Side-chain swaps in a nanobody against a Paenibacillus HAD family hydrolase

The target is a HAD family hydrolase from Paenibacillus: MTVLEIKGHSIPCRGLLFDKDGTLLHFMALWGGWADYILRDMEQRLAVMGAGFTVPVEKVLGTIHNPQGRVRSYDLKGPLAMATAEETNGLLAWQLYAAGVPWNEAILQVQQITNQAMFEIRSQKPAFPMPGLQNLLDACRDGGIPVAVVTSDTTDSANEHLDWMGLSSYFHAVIGRDGVKNGKPHPEMVLHACAKMGIRPEEAVVIGDSNGDMQMAKQAGCRLAVGLYQEEGPAEHLIDADLVISDYNEITIKA

The starting nanobody, numbered sequentially rather than by an antibody scheme, is: QVQLQESGGGLVQAGGSLRLSCAASEHTSTIAITGWFRQAPGKEREFVAAIIWSVGSTYYADSVKGRFTISRDNAKRTQYLQMSSLKPEDTAVYYCAALEYGLFSSDENDYDYWGQGTQVTVSS

Folding the sequences together gives this model.
Amino acid sequence: MTVLEIKGHSIPCRGLLFDKDGTLLHFMALWGGWADYILRDMEQRLAVMGAGFTVPVEKVLGTIHNPQGRVRSYDLKGPLAMATAEETNGLLAWQLYAAGVPWNEAILQVQQITNQAMFEIRSQKPAFPMPGLQNLLDACRDGGIPVAVVTSDTTDSANEHLDWMGLSSYFHAVIGRDGVKNGKPHPEMVLHACAKMGIRPEEAVVIGDSNGDMQMAKQAGCRLAVGLYQEEGPAEHLIDADLVISDYNEITIKA
Amino acid sequence: QVQLQESGGGLVQAGGSLRLSCAASEHTSTIAITGWFRQAPGKEREFVAAIIWSVGSTYYADSVKGRFTISRDNAKRTQYLQMSSLKPEDTAVYYCAALEYGLFSSDENDYDYWGQGTQVTVSS
């Protein structure tokens, strides 16, 4: 029987489920440039129309900027962290609509902008694994513990980012938003991943960086909901986490 | 805090070659892009070259394309600027710069960390 040693607890575990953005990979390394590109492109388009954002730029997607105006962090409770692609497109389209662009055209322009931002990201492949991740994945493989991805991103995008990190071969299953009817915090993604891993949800540990991951784990009846938070101070946004770690080196696998 | 250290500057005759190096501190973890800018006397600082650390893709100013080559050594956290076919117009202080998070940019205001600069002088 395999056991996770985490925060002084010994947890029987037959599988691990990981969120992707901010959990497997550094969120800002992947999405910071995406957000910055979009906000700058939008500002330029609005300026050509004699307009600007209807709110401070920081409030458009929930971003935090350095003095030079570049995105360097984000609101963990904001749209960049938590919104779906459709919700994000709606927020951005509303800014164009408020400046006089008809709604259907505003949506099309936003789709073009976000697609171009993604094209730019693909040229750089900026997926950087969180500290200690590969050591944990090696230990899981050596201990016979299947691992899976459960993400609000699409399955294809998740597979692409895993490929960029060279981590695809570790994962038994990749469940994106497009693979289920109900996204987080609904338990469906956990149930689907566990079925593919041949385990029950009560035998699985979920690791994520948002409270939606913690709620999903609880609703599925998972063994443990583990939050990942690297900053100093309390993880006030991870209300439903059983435990919070800052680094995957805090997890040890014992056979 | 990221610290950048340039080396390799100096005096060289026109048509010659020179190799600049830029080493990042051990504390860097998420530097996405490193590059070079230069400032000639009485002129504004201008973009020279950049490299994307994750994939090795490179960007060059038109004025140096075909003559300068930027490269990286991931193990040493060091990037290099190989300058060939040098002209008197290449005389400048060359600055290493790094961009944490983000997409390629030739705008100096987008870069987060800067070296102290190294002088390159190309004599006729």
């Amino acid at each position: 029987m395999t056991v996770l040693e985490i925060k002084g607890h010994s947890i029987p575990c037959r599988g691990l489920l990981f969120d992707k953005d901010g959990t497997l990979l550094h969120f800002m390394a992947l999405w910071g440039g995406w957000a910055d590109y979009i906000l700058r492109d939008m500002e330029q388009r609005l300026a050509v129309m004699g307009a600007g954002f209807t709110v401070p730029v920081e409030k458009v997607l929930g971003t935090i900027h350095n003095p030079q105006g570049r995105v360097r962090s984000y609101d963990l409770k904001g749209p960049l962290a938590m919104a779906t692609a459709e919700e994000t497109n709606g927020l951005l389209a509303w800014q164009l609509y408020a400046a006089g662009v008809p709604w259907n055209e505003a949506i099309l322009q936003v789709q073009q902008i976000t697609n171009q931002a993604m094209f730019e990201i693909r040229s750089q492949k900026p997926a950087f694994p969180m500290p200690g991740l590969q050591n944990l994945l090696d230990a899981c493989r050596d201990g016979g513990i299947p691992v899976a991805v459960v993400t609000s991103d699409t399955t294809d995008s998740a597979n692409e980012h895993l490929d960029w990190m060279g981590l695809s071969s570790y994962f038994h299953a990749v469940i994106g938003r497009d693979g289920v009817k109900n996204g987080k915090p609904h338990p469906e993604m956990v149930l689907h991943a566990c079925a593919k891993m041949g385990i029950r949800p009560e035998e699985a540990v979920v690791i994520g960086d948002s409270n939606g991951d913690m709620q999903m784990a609880k609703q599925a009846g998972c063994r443990l909901a583990v939050g990942l938070y690297q900053e100093e101070g309390p993880a006030e946004h991870l209300i439903d986490a059983d435990l919070v770690i800052s680094d995957y080196n805090e997890i040890t696998i014992k056979a | 805090q990221v610290q950048l250290q340039e080396s390799g500057g100096g005096l060289v005759q026109a048509g010659g070659s020179l190799r600049l190096s830029c080493a990042a501190s051990e504390h860097t973890s998420t530097i996405a892009i490193t590059g070079w800018f230069r400032q000639a006397p009485g002129k504004e600082r201008e973009f020279v070259a950049a490299i994307i650390w994750s994939v090795g893709s490179t960007y060059y100013a038109d004025s140096v394309k075909g003559r300068f080559t930027i490269s990286r050594d991931n193990a040493k956290r060091t990037q290099y600027l190989q300058m060939s076919s040098l002209k008197p117009e290449d005389t400048a202080v060359y600055y290493c710069a790094a961009l944490e998070y983000g997409l390629f940019s030739s705008d100096e205001n987008d870069y987060d960390y800067w070296g102290q600069g190294t002088q390159v002088t190309v004599s006729s």

All structures here, and all verdicts on binding, are computed rather than measured.

The first trial swaps T to N at position 30 and I to S at position 33 in the binder's CDR1, where the old residues graze target H26 and Q124, respectively. The outcome is a large predicted loss of binding. The variant cannot be placed reliably on the target, so there are no contacts to explain it.

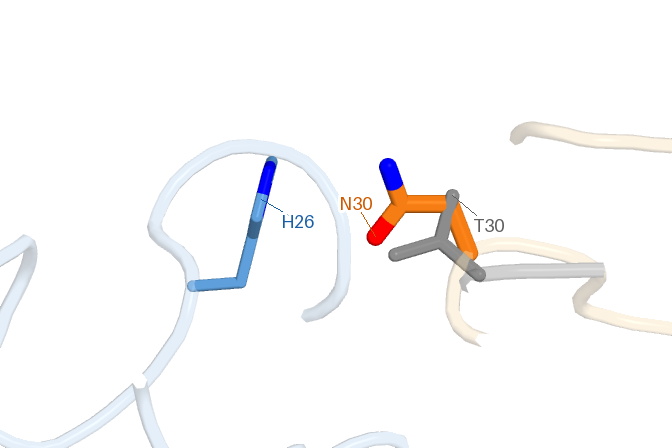
T to N at position 30, overlaid on the parent's pose, with the old side chain gray, the new one orange and target H26 blue. The close-ups each come from a single predicted structure, whose polar contacts are dashed; the text follows the consensus of the predictions, so the two can differ.

Trial 2 swaps S to D at position 29 and A to N at position 32, two CDR1 sites with no lasting target contact. The variant is predicted to bind far more strongly and becomes the parent sequence. Binder D29 brushes target F128 and N32 packs against it. Covering that ring probably helps, though neither swap is tested alone.

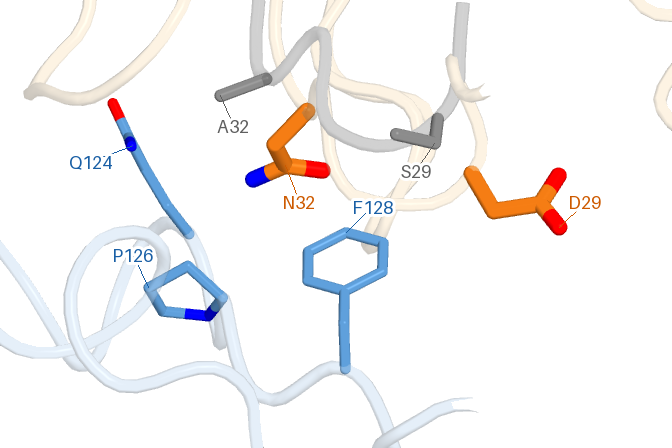
S to D at position 29 and A to N at position 32, with target Q124, P126 and F128.

Trial 3 swaps S to N at position 54 in CDR2, where serine hydrogen-bonds to the backbone of target Q124. The prediction is an improvement, and the swap is kept. Binder N54 bonds instead to the backbone of target K125 and rests against K125 and F128, while binder N32 picks up the Q124 backbone. The longer amide seems to let both loops share this stretch, although CDR3 gives up some backbone bonds.

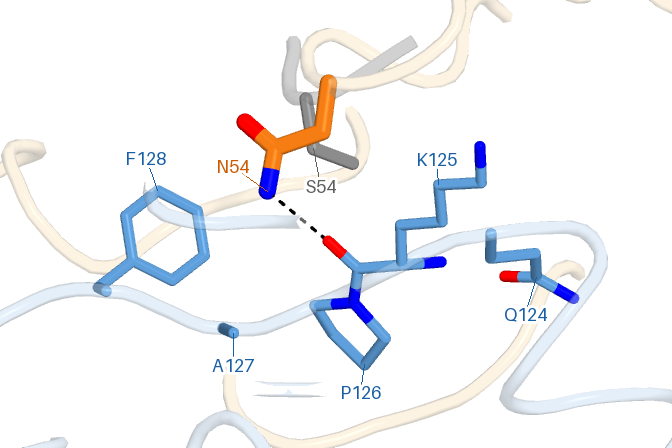
S to N at position 54, with target Q124 through F128.

Trial 4 swaps W to K at position 53 in CDR2 and Y to F at position 101 in CDR3. The tryptophan has no settled contact; the tyrosine lies against target M28, A29 and R72 and bonds backbone to backbone with G33. The binder's modelled hold is stronger, and both swaps join the parent sequence. Binder F101 keeps the tyrosine's contacts, while K53 and T30 now pack against target F128, plausibly the source of the pair's gain.

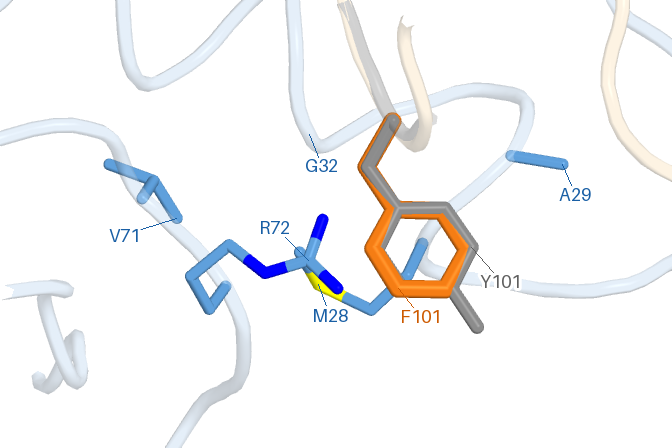
Y to F at position 101, with target M28, A29 and R72.

Trial 5 swaps G to S at position 102 and D to E at position 112, both in CDR3. The glycine skims target G33, R70 and Q124; the aspartate forms salt bridges with R70 and R72. Against the parent sequence, the variant loses on predicted affinity. Binder E112 bridges only to target R72, and although binder D110 gains a bridge to R70, backbone bonds to that arginine disappear. Either larger side chain might displace the loop.

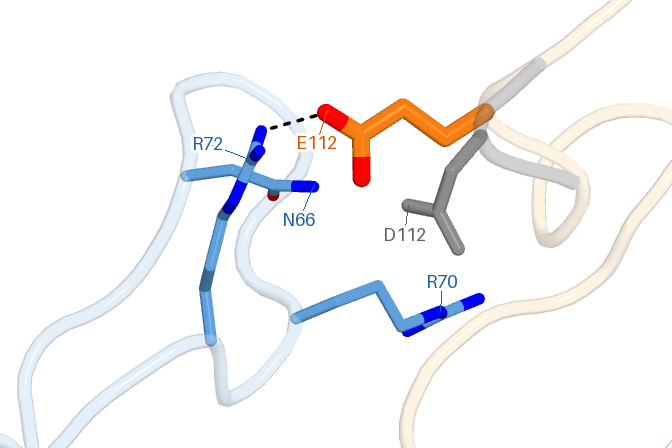
D to E at position 112, with target N66, R70 and R72.

Trial 6 swaps N to G at position 32 and F to I at position 101. The asparagine holds target Q124, P126 and F128, and the phenylalanine covers M28, A29 and R72. The result is a predicted loss of binding. Glycine retains only a light touch on target F128, while isoleucine trades A29 for G32 and loses the G33 backbone bond. Both the missing amide and the branched replacement for a flat ring could contribute.

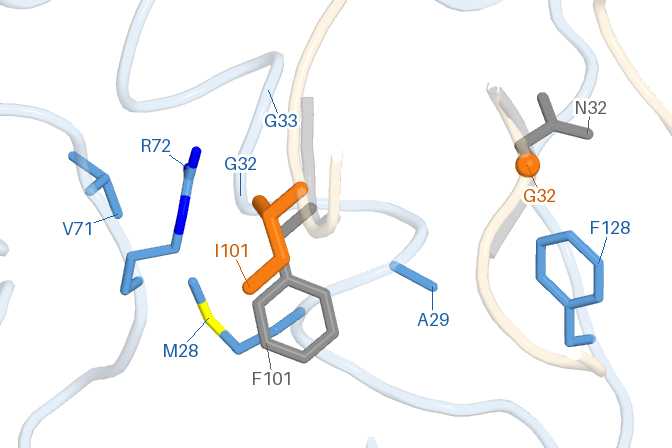
F to I at position 101 and N to G at position 32, with target M28, A29, R72 and F128.

Trial 7 swaps F to M at position 101, on that same M28 and A29 patch, and D to Y at position 110, a CDR3 residue paired with target R40 and lying against R70. The variant is expected to bind less strongly than the parent sequence. Methionine loses the packing against target R72, and tyrosine offers hydrogen bonds to D36 and R40 in place of the salt bridge. Neutral bonds may be a poor exchange here, and packing around target F128 also thins.

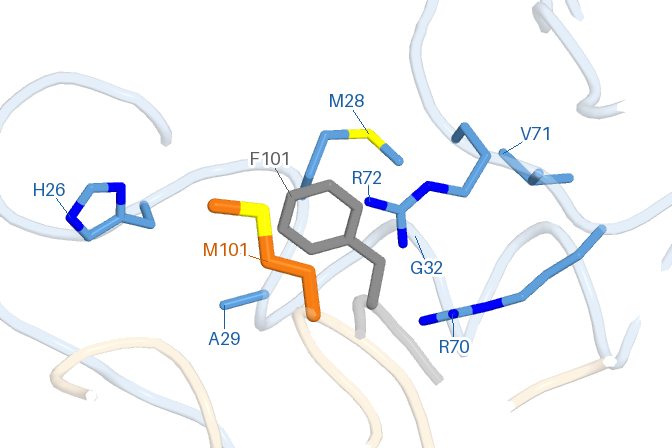
F to M at position 101, with target M28, A29, R70 and R72.

Trial 8 swaps D to Y at position 29, which brushes target F128, and F to L at position 101, over target M28, A29 and R72. The prediction is a probable wash, and the parent sequence stays. Tyrosine reaches target H26, F128 and P131, while leucine keeps M28 and A29 but not R72. A gain at one site may offset a loss at the other.

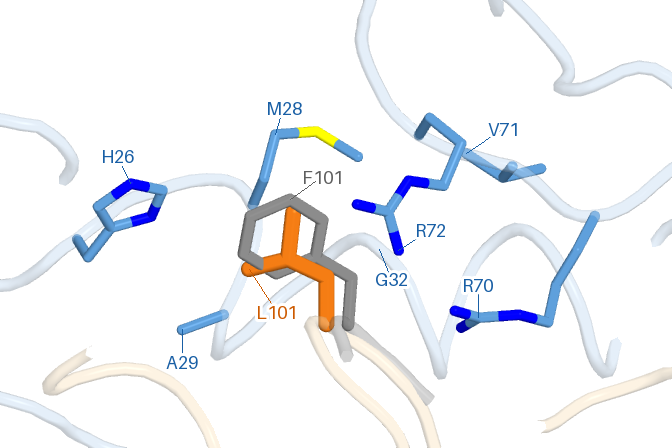
F to L at position 101, with target M28, A29, R70 and R72.

Trial 9 swaps T to F at position 30 and N to D at position 32. The threonine sits against target H26 and F128; the asparagine bonds to the Q124 backbone and touches P126 and F128. The binder's predicted hold is far weaker. Binder F30 leaves target F128 for P131, and D32 keeps only F128. Aspartate cannot donate a hydrogen bond to a backbone carbonyl as asparagine can, which may explain part of the loss.

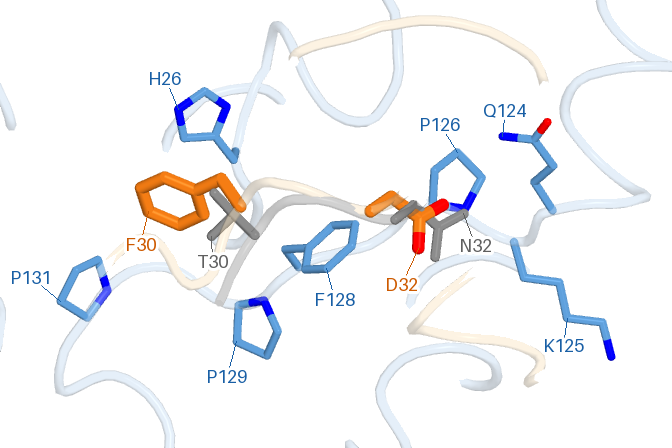
T to F at position 30 and N to D at position 32, with target H26, Q124, F128 and P131.

Trial 10 swaps D to W at position 112, the acid bridging target R70 and R72. The variant loses to the parent sequence on computed affinity. Tryptophan packs against target N66, Q68 and R72, but the aspartate's salt bridges go, as do binder E100's backbone bonds to both arginines. This lone swap suggests that matching charge matters more here than adding surface.

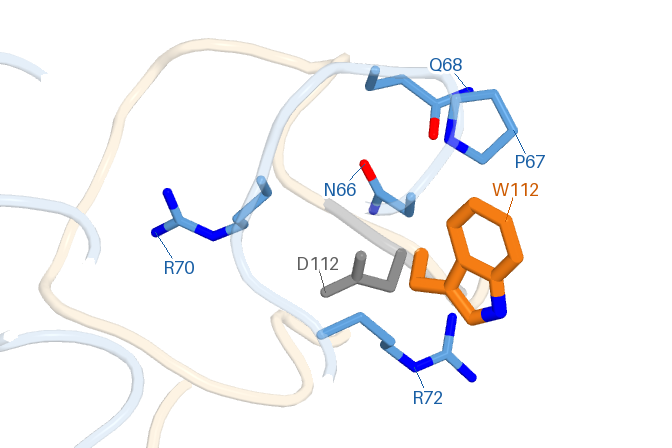
D to W at position 112, with target N66, Q68, R70 and R72.

Trial 11 swaps E to M at position 100 and L to G at position 103 in CDR3. The glutamate makes backbone bonds to target R70 and R72 and a salt bridge with R72; the leucine nestles among target G33, Y37, E120, I121 and Q124. The outcome is a large loss of predicted binding. Methionine merely leans on R72, and glycine leaves the leucine's seat between the helices essentially empty. Lost burial and lost polar bonds probably both count.

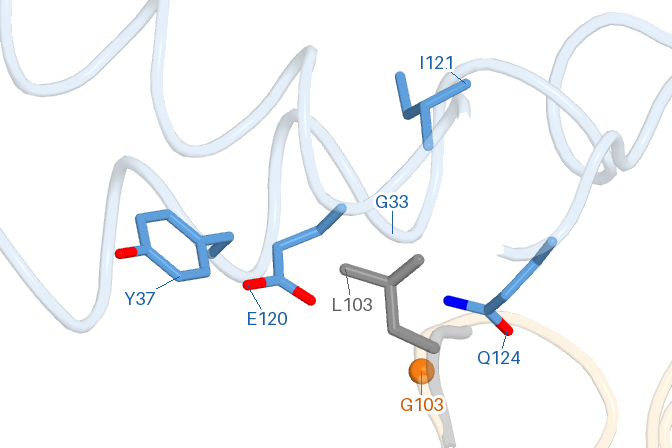
L to G at position 103, with target G33, Y37, E120, I121 and Q124.

Trial 12 swaps T to Y at position 30, against target H26 and F128, and G to W at position 102, close to target G33, R70 and Q124. The variant is predicted to bind far less strongly than the parent sequence. Tyrosine adds target P131, and tryptophan meets D36, R40 and R70. However, binder D110 loses its bridge to R40 and binder L103 comes away from G33, suggesting that the bulk disturbs useful neighbours.

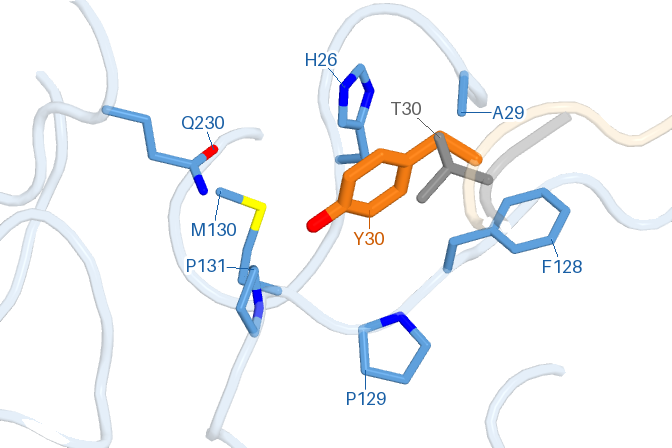
T to Y at position 30, with target H26, F128 and P131.

Trial 13 swaps I to L at position 31, a CDR1 residue that only grazes target F128. The prediction is an impairment. Leucine touches F128 just as lightly, so the local contacts do not explain it. Backbone bonds rearrange over in CDR3, which may indicate an indirect effect on how the binder sits.

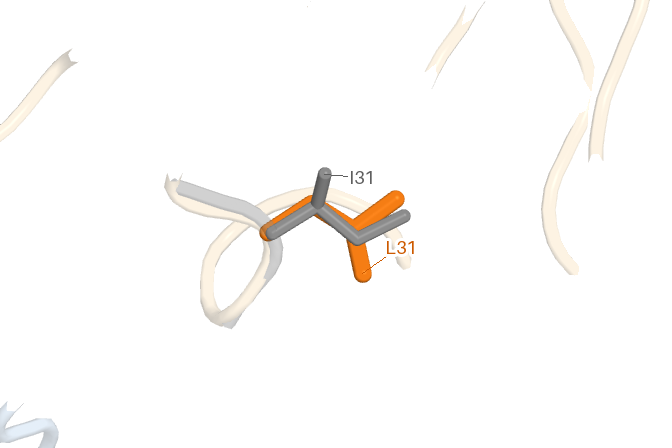
I to L at position 31, with no target residue near enough to draw.

Trial 14 swaps F to R at position 101, where the ring covers target M28, A29 and R72. The binder's expected hold is far weaker, and no dependable bound structure emerges. A positive charge is probably unwelcome on a nonpolar patch beside a target arginine.

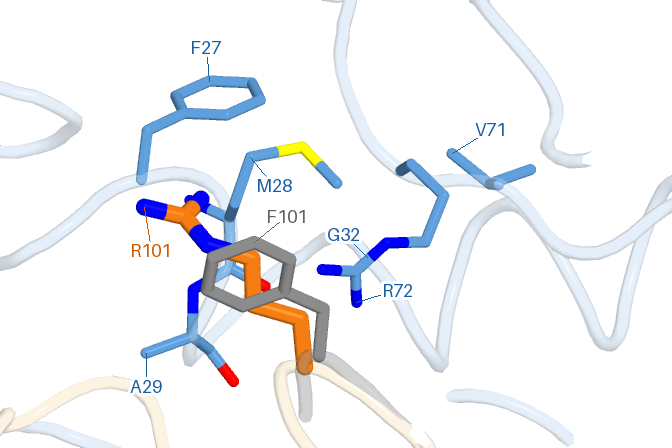
F to R at position 101, overlaid on the parent's pose, with target M28, A29 and R72.

Trial 15 swaps L to I at position 99, a CDR3 residue skimming target R70, and F to Y at position 101, again over target M28, A29 and R72. The variant roughly ties on predicted affinity, and the parent sequence stays. Isoleucine brushes target R72, while tyrosine keeps the ring's packing partners and adds H26 as backbone bonds reshuffle. Either aromatic ring appears acceptable.

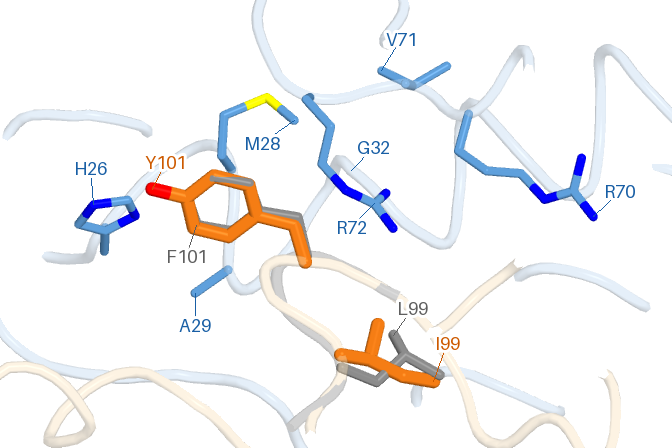
F to Y at position 101 and L to I at position 99, with target H26, M28, R70 and R72.

The best design is therefore the one from trial 4, predicted to bind far better than the start. It carries S to D at position 29, A to N at 32, W to K at 53, S to N at 54 and Y to F at 101.

Its sequence is: QVQLQESGGGLVQAGGSLRLSCAASEHTDTINITGWFRQAPGKEREFVAAIIKNVGSTYYADSVKGRFTISRDNAKRTQYLQMSSLKPEDTAVYYCAALEFGLFSSDENDYDYWGQGTQVTVSS

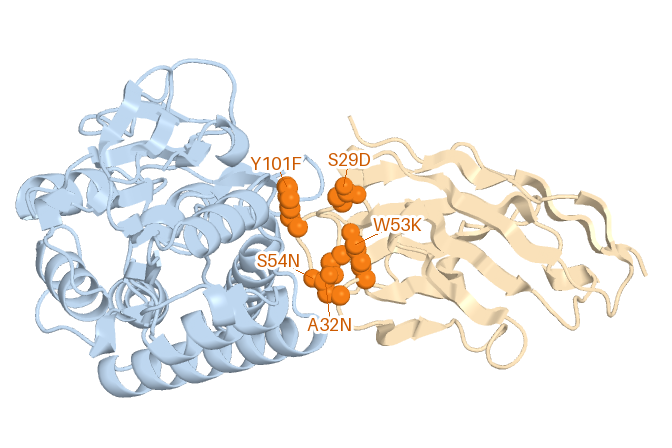
The whole final complex, with the target pale blue, the binder pale orange and the side chains changed from the start as orange spheres.

Along the target's Q124 to F128 stretch, the predictions favor asparagines at binder positions 32 and 54, which bond to the backbone while packing against F128. Binder T30 and K53 also flank that ring, and I52 and V55 rest on target Q124. Against the target's helices, they favor an aromatic F or Y at binder position 101, with leucine tolerated in one pairing, and apparently a well-buried leucine at 103. Facing target R40, R70 and R72, they favor the binder's acids E100, D110 and D112, with the most direct evidence at 112.

Single swaps argue against arginine at binder position 101, tryptophan at 112 and leucine at 31. Paired swaps, where blame is less certain, argue against large rings at 30, losing the amide at 32, enlarging G102 or stripping the side chain from L103. Throughout, the predictions favor preserving the existing hydrogen bonds and charge pairs over adding bulk simply to touch more of the target.